Student: The binder covers a patch of strands and neighbouring helices on ArsR, the arsenic resistance operon repressor from Actinomycetes.

The target sequence is: MVREPLGEEAAAELARMFKALSDPVRLRLLSLIASYEGGEACVCDLTGPFDVSQPTISHHLKVLREAGLVGSERRGTWVYYWVLPAALAKLSALLQAGAVPAGAVPAGAGAVPAEAGA

The starting antibody Fv is: VH: EVQLVQSGAEVKKPGESLKISCKGSGYTYTPPSSGWVRQMPGKGLEWMGLIYLRTMKPEYSPSFQGQVTISADKSITTAYLQWSSLKASDTAMYYCARGEPTIFGGMKSWGQGTLVTVSS VL: DIVMTQTPLSSPVTLGQPASISCRSSQSLLDEEDINLLSWLQQRPGQPPRLLIYEASNRASGVPDRFSGSGAGTDFTLKISRVEAEDVGVYYCMQSLEDPRTFGGGTKVEIK

This is the structural model for those sequences.
Amino acid sequence: MVREPLGEEAAAELARMFKALSDPVRLRLLSLIASYEGGEACVCDLTGPFDVSQPTISHHLKVLREAGLVGSERRGTWVYYWVLPAALAKLSALLQAGAVPAGAVPAGAGAVPAEAGA
Amino acid sequence: EVQLVQSGAEVKKPGESLKISCKGSGYTYTPPSSGWVRQMPGKGLEWMGLIYLRTMKPEYSPSFQGQVTISADKSITTAYLQWSSLKASDTAMYYCARGEPTIFGGMKSWGQGTLVTVSS
Amino acid sequence: DIVMTQTPLSSPVTLGQPASISCRSSQSLLDEEDINLLSWLQQRPGQPPRLLIYEASNRASGVPDRFSGSGAGTDFTLKISRVEAEDVGVYYCMQSLEDPRTFGGGTKVEIK
């Protein structure tokens, strides 16, 4: 949680991103794309590391793209993917909001904010 | 909000050169491509080609290959369409259009158009 | 080049009534990732084109829900459920599966 409460639109946007990332294959895909030199990967290179079919990988990539986590572009017959830095920055900012100074919470007050789960 | 502003209308004679521009603003991301579309008076839309802004590589429709040059200045997000020698048949409205990273295949943003008139 | 054929050429419609526009491609627009690379554009009189639908059925941001796209492979349809005065213009389909991208011939929607 950030210091200020999220508005409805920001919360809906972040929720779509977290929903897309709530899958181990999609987390690994995002990480793999980010690892490529030059910051982008051809779909042709993204299937090999996984023990699933290319149509399944393509579906996962579509979910990530529709959530706003990756950009894509068809160049000729191949599609290239890259991670959208602004999306990652929004997720990172939210996840860092869970810190509460020890002196700021009254005795017996309540729960410490939970971090968002994967 | 993304806006594409094209250079102003041009009146030219056959054989003259011309370079028109399409400047983008309001981006929170690097656009993936910038394309050009011709619309001759009273006619439909014709794809001329595009430039992939991440690679700076142009691609042309066959009927425009060698007839125009598509380029871009990545530092100010401006794309260009250029003729070395205009013909009267180049009289048309020219639109720029740009893709978006999360829209597959679609051209989300469009400029207002540049009218080019070529007459003797 | 992929040939895009639109019908009808002109669609006069009474305000509040539906309109339906057909687009057929000379080959399937389904790519290797099961995405139909078909877009619909609207061009109002004297204005630049505007993206309405991408990937055959997804509405672009800010497009009213009275616009819908459907179809797959070679046959695609744009529907306007209740035509409003601001919907007057020419509608184009566009394929982006192969270079060069190509447009349909356009369909003029007008109020009768």

How should I read the mutants?

Tutor: All structures and outcomes here are computed, and none is confirmed by experiment. H: and L: mark the binder's heavy and light chains, and target residues have no prefix. Numbering is sequential along each chain.

Student: What does H:Y52K + H:T55Y do?

Tutor: It scores far below the starting design. In CDR-H2, H:Y52 rests against E73 and R75, while H:T55 grazes R75. The mutant has no reliable pose, so its contacts are unknown. Losing the ring may matter, but the two substitutions cannot be separated.

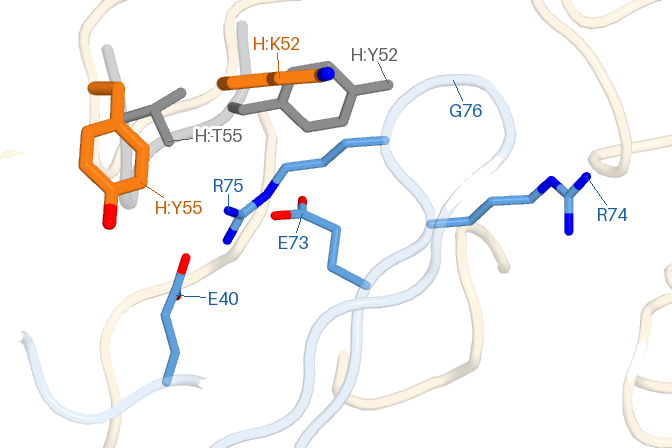
H:Y52K + H:T55Y overlaid on the earlier pose, with old side chains gray, new ones orange, and target residues including E73 and R75 blue. Here and below, any dashes link polar atoms that lie close in one sampled model; only those that persist from model to model count as bonds in the text.

Student: And H:S33W + L:E33I?

Tutor: That is a large predicted loss. H:S33 only brushes E73, whereas L:E33 lies against S58 and hydrogen-bonds to Y81. Isoleucine cannot make that bond and tryptophan may crowd its site, though the mutant's placement is too uncertain to tell.

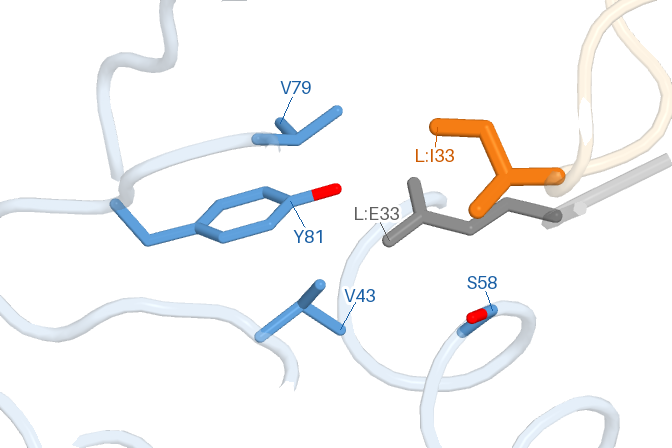
L:E33I with target S58 and Y81.

Student: What about H:Y29S + H:G99A?

Tutor: It ranks better and becomes the current lead. H:S29 just reaches L84, where tyrosine has no steady contact, and position 99 has none either way. H:T102 loses its backbone hydrogen bond to R65, so the contacts do not explain the gain.

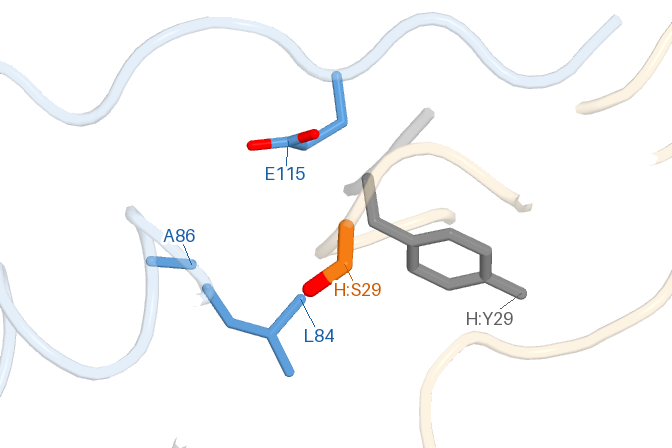
H:Y29S with target L84, A86 and E115.

Student: How does L:E32W fare?

Tutor: It underperforms the current lead in silico. This CDR-L1 glutamate forms a salt bridge with R74, while tryptophan lies against V43 and Q54. L:D31 takes over the pairing with R74, but H:F104 loses contact with E73. The new packing apparently fails to compensate.

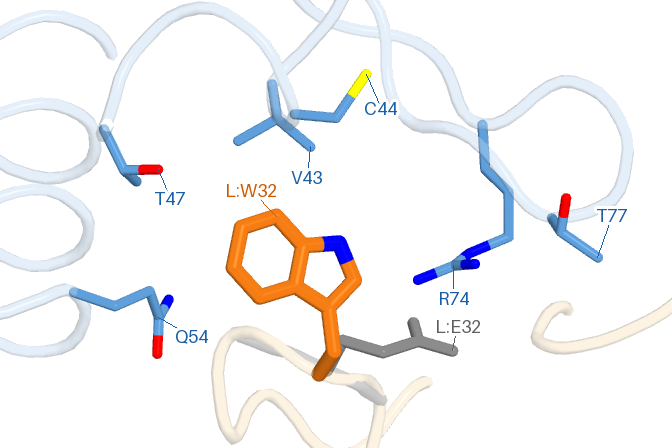
L:E32W with target V43, Q54 and R74.

Student: What happens with H:F104L?

Tutor: It comes out ahead in the prediction and is carried forward. In CDR-H3, phenylalanine sits against S72, E73, R74 and V79, and leucine keeps all but R74. A smaller hydrophobic side chain may fit these strands more comfortably.

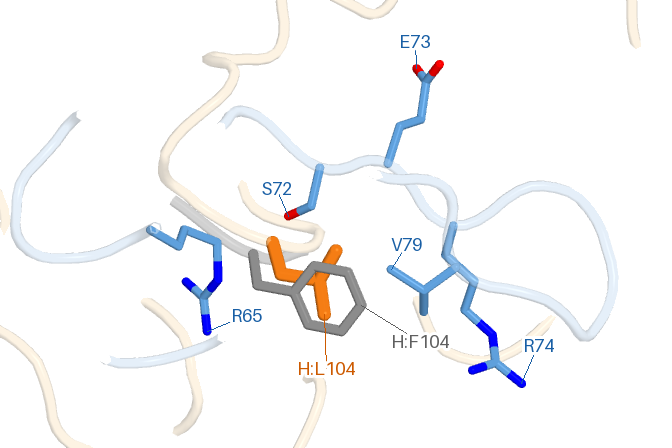
H:F104L with target S72, E73, R74 and V79.

Student: And H:L53P + L:I35S?

Tutor: The pair ranks worse. Proline adds a faint contact with E73, and serine trades a brush with R65 for a hydrogen bond to K62. Nearby, H:L104 leaves E73 and V79 for R65, while L:E33 loses its S58 bond and engages K62 and R65. That rearrangement, or proline's constraint on CDR-H2, could be the cost.

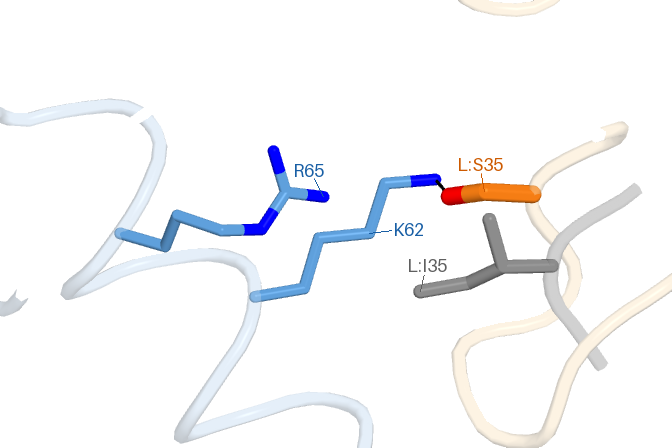
L:I35S with target K62 and R65.

Student: What does H:T30L + L:E33W give?

Tutor: A predicted loss. H:T30 gives up its hydrogen bond to E115. Tryptophan spreads over V43, T47, Q54, I57 and S58, but lacks the glutamate's bonds to S58 and Y81. Broader packing seems a poor exchange for these polar contacts, even with new ones forming at L:D31 and L:E32.

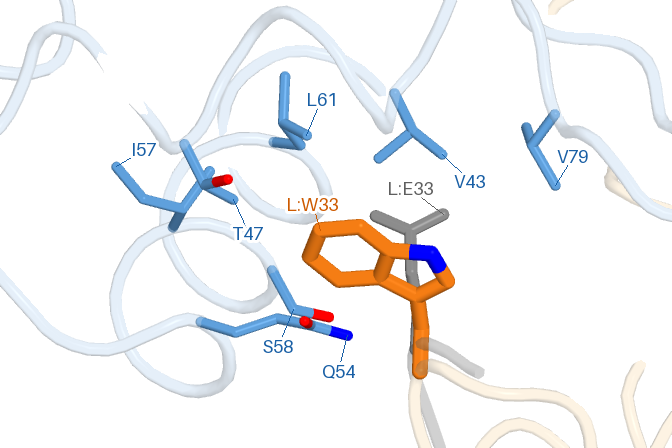
L:E33W with target V43, T47, Q54, I57 and S58.

Student: How about H:R54S + H:T102A?

Tutor: It falls far behind in the prediction, with no dependable pose. H:R54 pairs with E40 and leans on W82, and serine offers neither its charge nor its reach. H:T102, bonded to R65 again in the current lead, uses its backbone, which alanine retains. The arginine is therefore the likelier cause, though this is not isolated.

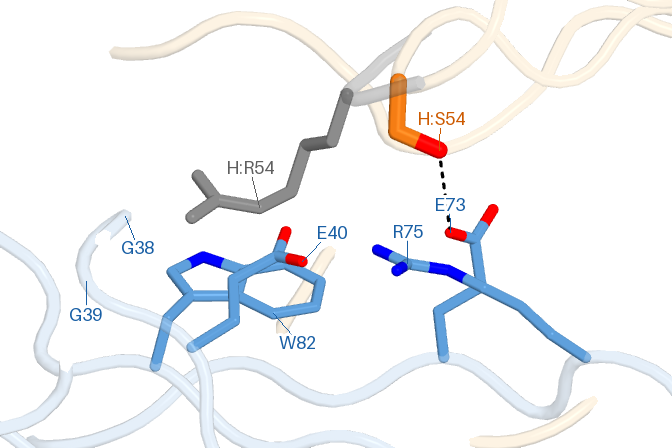
H:R54S with target E40, R75 and W82.

Student: And L:I35N?

Tutor: It scores level with the current lead, which stays. Isoleucine skims R65, asparagine skims both K62 and R65, and H:L104 loses contact with S72. So lightly engaged a position appears to accept either polarity.

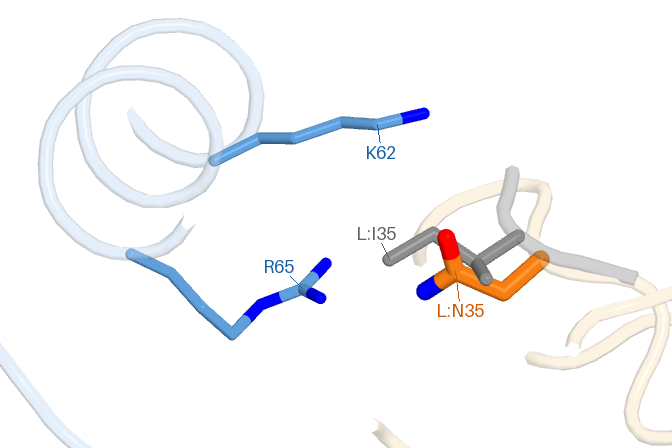
L:I35N with target K62 and R65.

Student: What does H:Y52D do?

Tutor: It ranks far worse. A ring lying against E73 and R75 gives way to a negative charge close to E73. Lost packing and repulsion probably both count, and extra contacts from H:R54 to E40 and L:L37 to R74 do not rescue it.

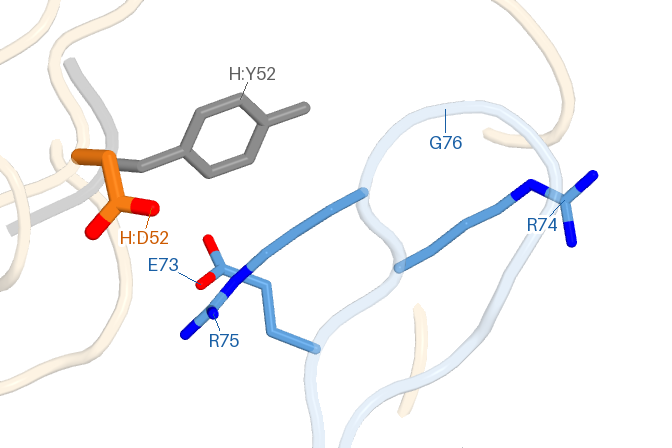
H:Y52D with target E73 and R75.

Student: What about L:E33D + L:L97Y?

Tutor: This mutant scores below the current lead. Aspartate keeps the S58 hydrogen bond but, one carbon shorter, misses Y81 and V43. In CDR-L3, tyrosine keeps the backbone bond to R74 without leucine's packing there, and H:L104 loses V79. Reach may matter as well as charge at L:E33.

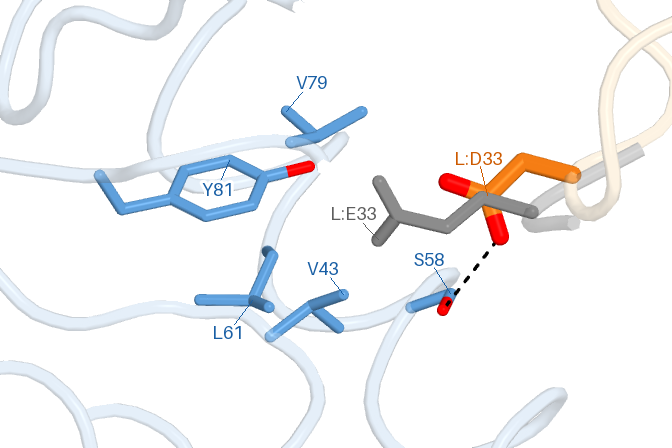
L:E33D with target V43, S58 and Y81.

Student: And H:L53G + H:P101I?

Tutor: It underperforms in silico. Isoleucine preserves proline's backbone bond with S72 and its L84 contact, and adds W82, while glycine hardly meets E73. However, H:P32 comes away from E73 and W82, and H:L104 from S72. Both substitutions free the backbone, which may unsettle the loops.

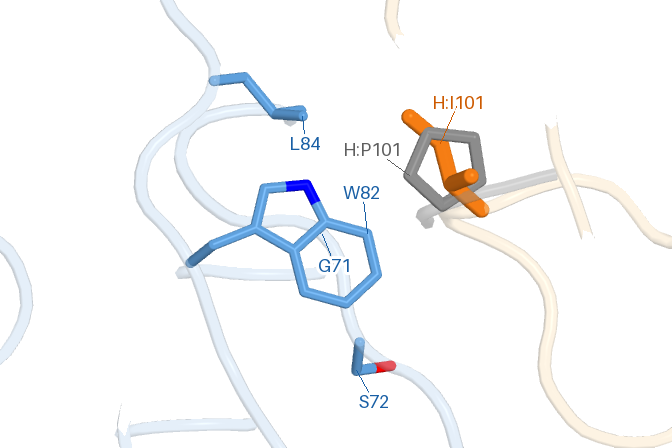
H:P101I with target S72, W82 and L84.

Student: How does L:E33Y + L:L97Y compare?

Tutor: It comes out behind in the prediction. L:Y33 rests on V43, Q54 and V79, without the hydrogen bonds to S58 and Y81. L:Y97 again keeps only the backbone bond to R74. The result suggests that a ring cannot stand in for the carboxylate, although either substitution could contribute.

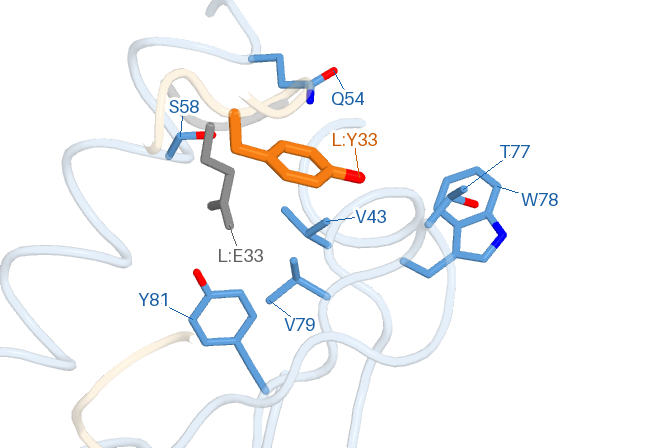
L:E33Y with target V43, Q54, V79 and Y81.

Student: What happens with H:Y52F + H:G106A?

Tutor: It brings a predicted gain and becomes the current lead. Phenylalanine lies against E73 and R75 as tyrosine does, so the hydroxyl looks dispensable. Position 106 has no steady target contact before or after. H:L104 loses V79, and L:E33 loses its S58 bond and Y81 packing. The contacts offer no clear reason for the gain, though alanine might stiffen CDR-H3.

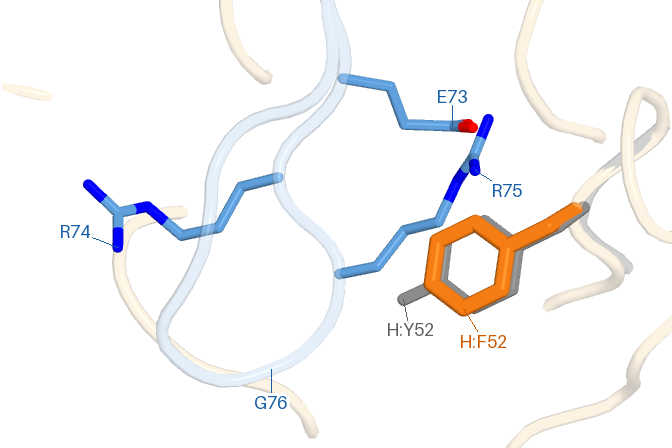
H:Y52F with target E73 and R75.

Student: And H:R54K + H:T55D?

Tutor: That ranks worse. Lysine stays against W82 but loses the E40 salt bridge, and aspartate only grazes R75 where threonine sits against it. Positive charge alone may not replace arginine's longer, broader side chain.

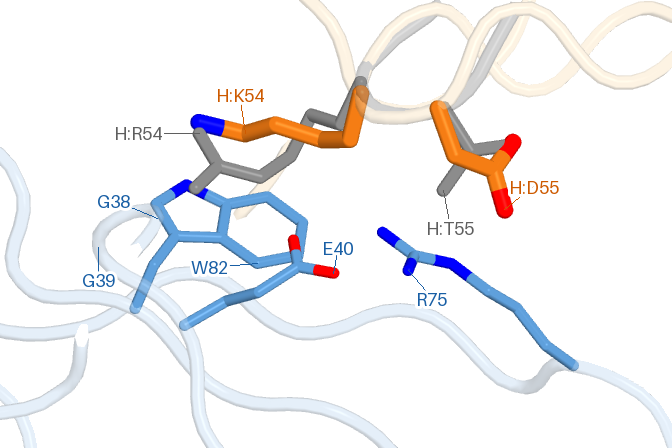
H:R54K + H:T55D with target E40, R75 and W82.

Student: What does L:E32D + L:E33L do?

Tutor: It scores below the current lead. The shorter L:D32 loses the R74 salt bridge, which passes to L:D31. In the lead, L:E33 touches K62, pairs with R65 and hydrogen-bonds to Y81, whereas leucine simply rests on S58 and V79. This basic patch seems to prefer long acidic side chains.

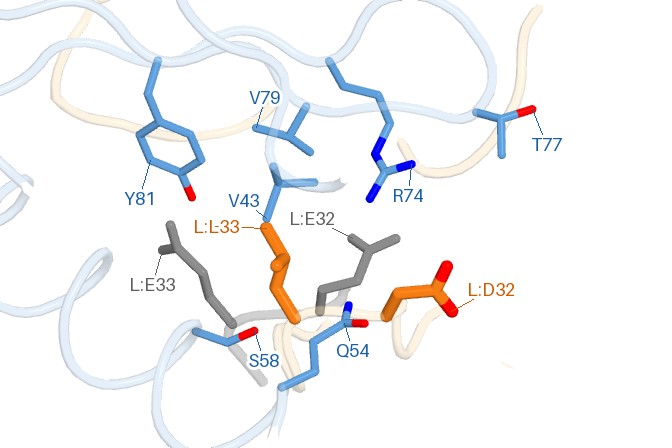
L:E32D + L:E33L with target S58, R74, V79 and Y81.

Student: How about H:L104M + L:L97Y?

Tutor: The prediction is essentially unchanged, so the current lead stays. Methionine keeps leucine's contacts with R65 and S72 and adds V79. Tyrosine retains the backbone bond to R74 and here also lies against it. Both look tolerated, unless their effects cancel.

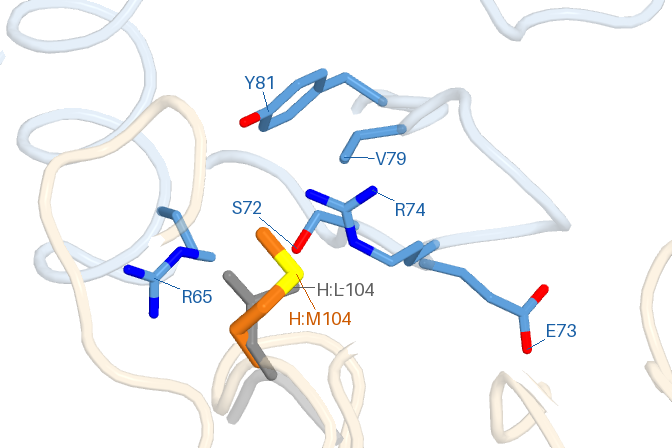
H:L104M with target R65, S72 and V79.

Student: Which design is best overall?

Tutor: The one carrying H:Y29S + H:Y52F + H:G99A + H:F104L + H:G106A. It ranks far better than the start, and its interface is predicted with confidence.

Its sequence is: VH: EVQLVQSGAEVKKPGESLKISCKGSGYTSTPPSSGWVRQMPGKGLEWMGLIFLRTMKPEYSPSFQGQVTISADKSITTAYLQWSSLKASDTAMYYCARAEPTILGAMKSWGQGTLVTVSS VL: DIVMTQTPLSSPVTLGQPASISCRSSQSLLDEEDINLLSWLQQRPGQPPRLLIYEASNRASGVPDRFSGSGAGTDFTLKISRVEAEDVGVYYCMQSLEDPRTFGGGTKVEIK

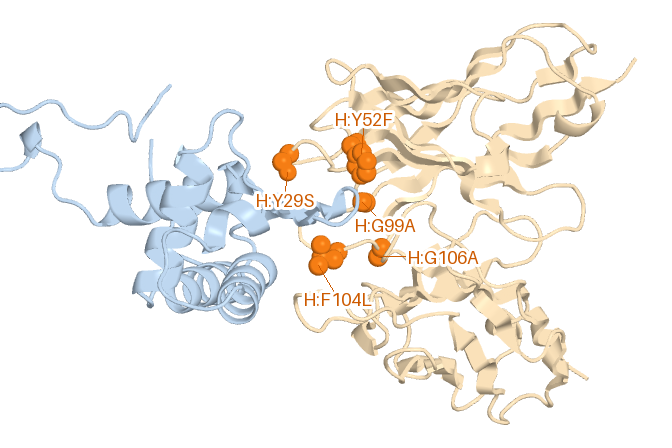
The whole final complex, with the target pale blue, the binder pale orange and the substituted side chains as orange spheres.

Student: What does this target want from a binder?

Tutor: On the heavy chain, the predictions favor an aromatic ring at H:52 against E73 and R75, and arginine at H:54 reaching E40 and W82. At H:104 they prefer leucine to phenylalanine, with methionine a possible alternative. H:P32 rests on E73 and W82, while H:P101 and H:T102 supply backbone bonds to S72 and R65.

On the light chain, they favor acids facing the target's arginines: L:E32 with R74, and L:E33 and L:E55 with R65, with L:E33 also bonding to Y81. L:35 looks more permissive.

They argue against charge at H:52, especially aspartate, and against trading the CDR-L1 glutamates for shorter or hydrophobic residues. Replacing H:R54 or putting proline or glycine at H:53 also looks unfavorable. Most of these cautions rest on paired substitutions, so the share of each position remains an inference.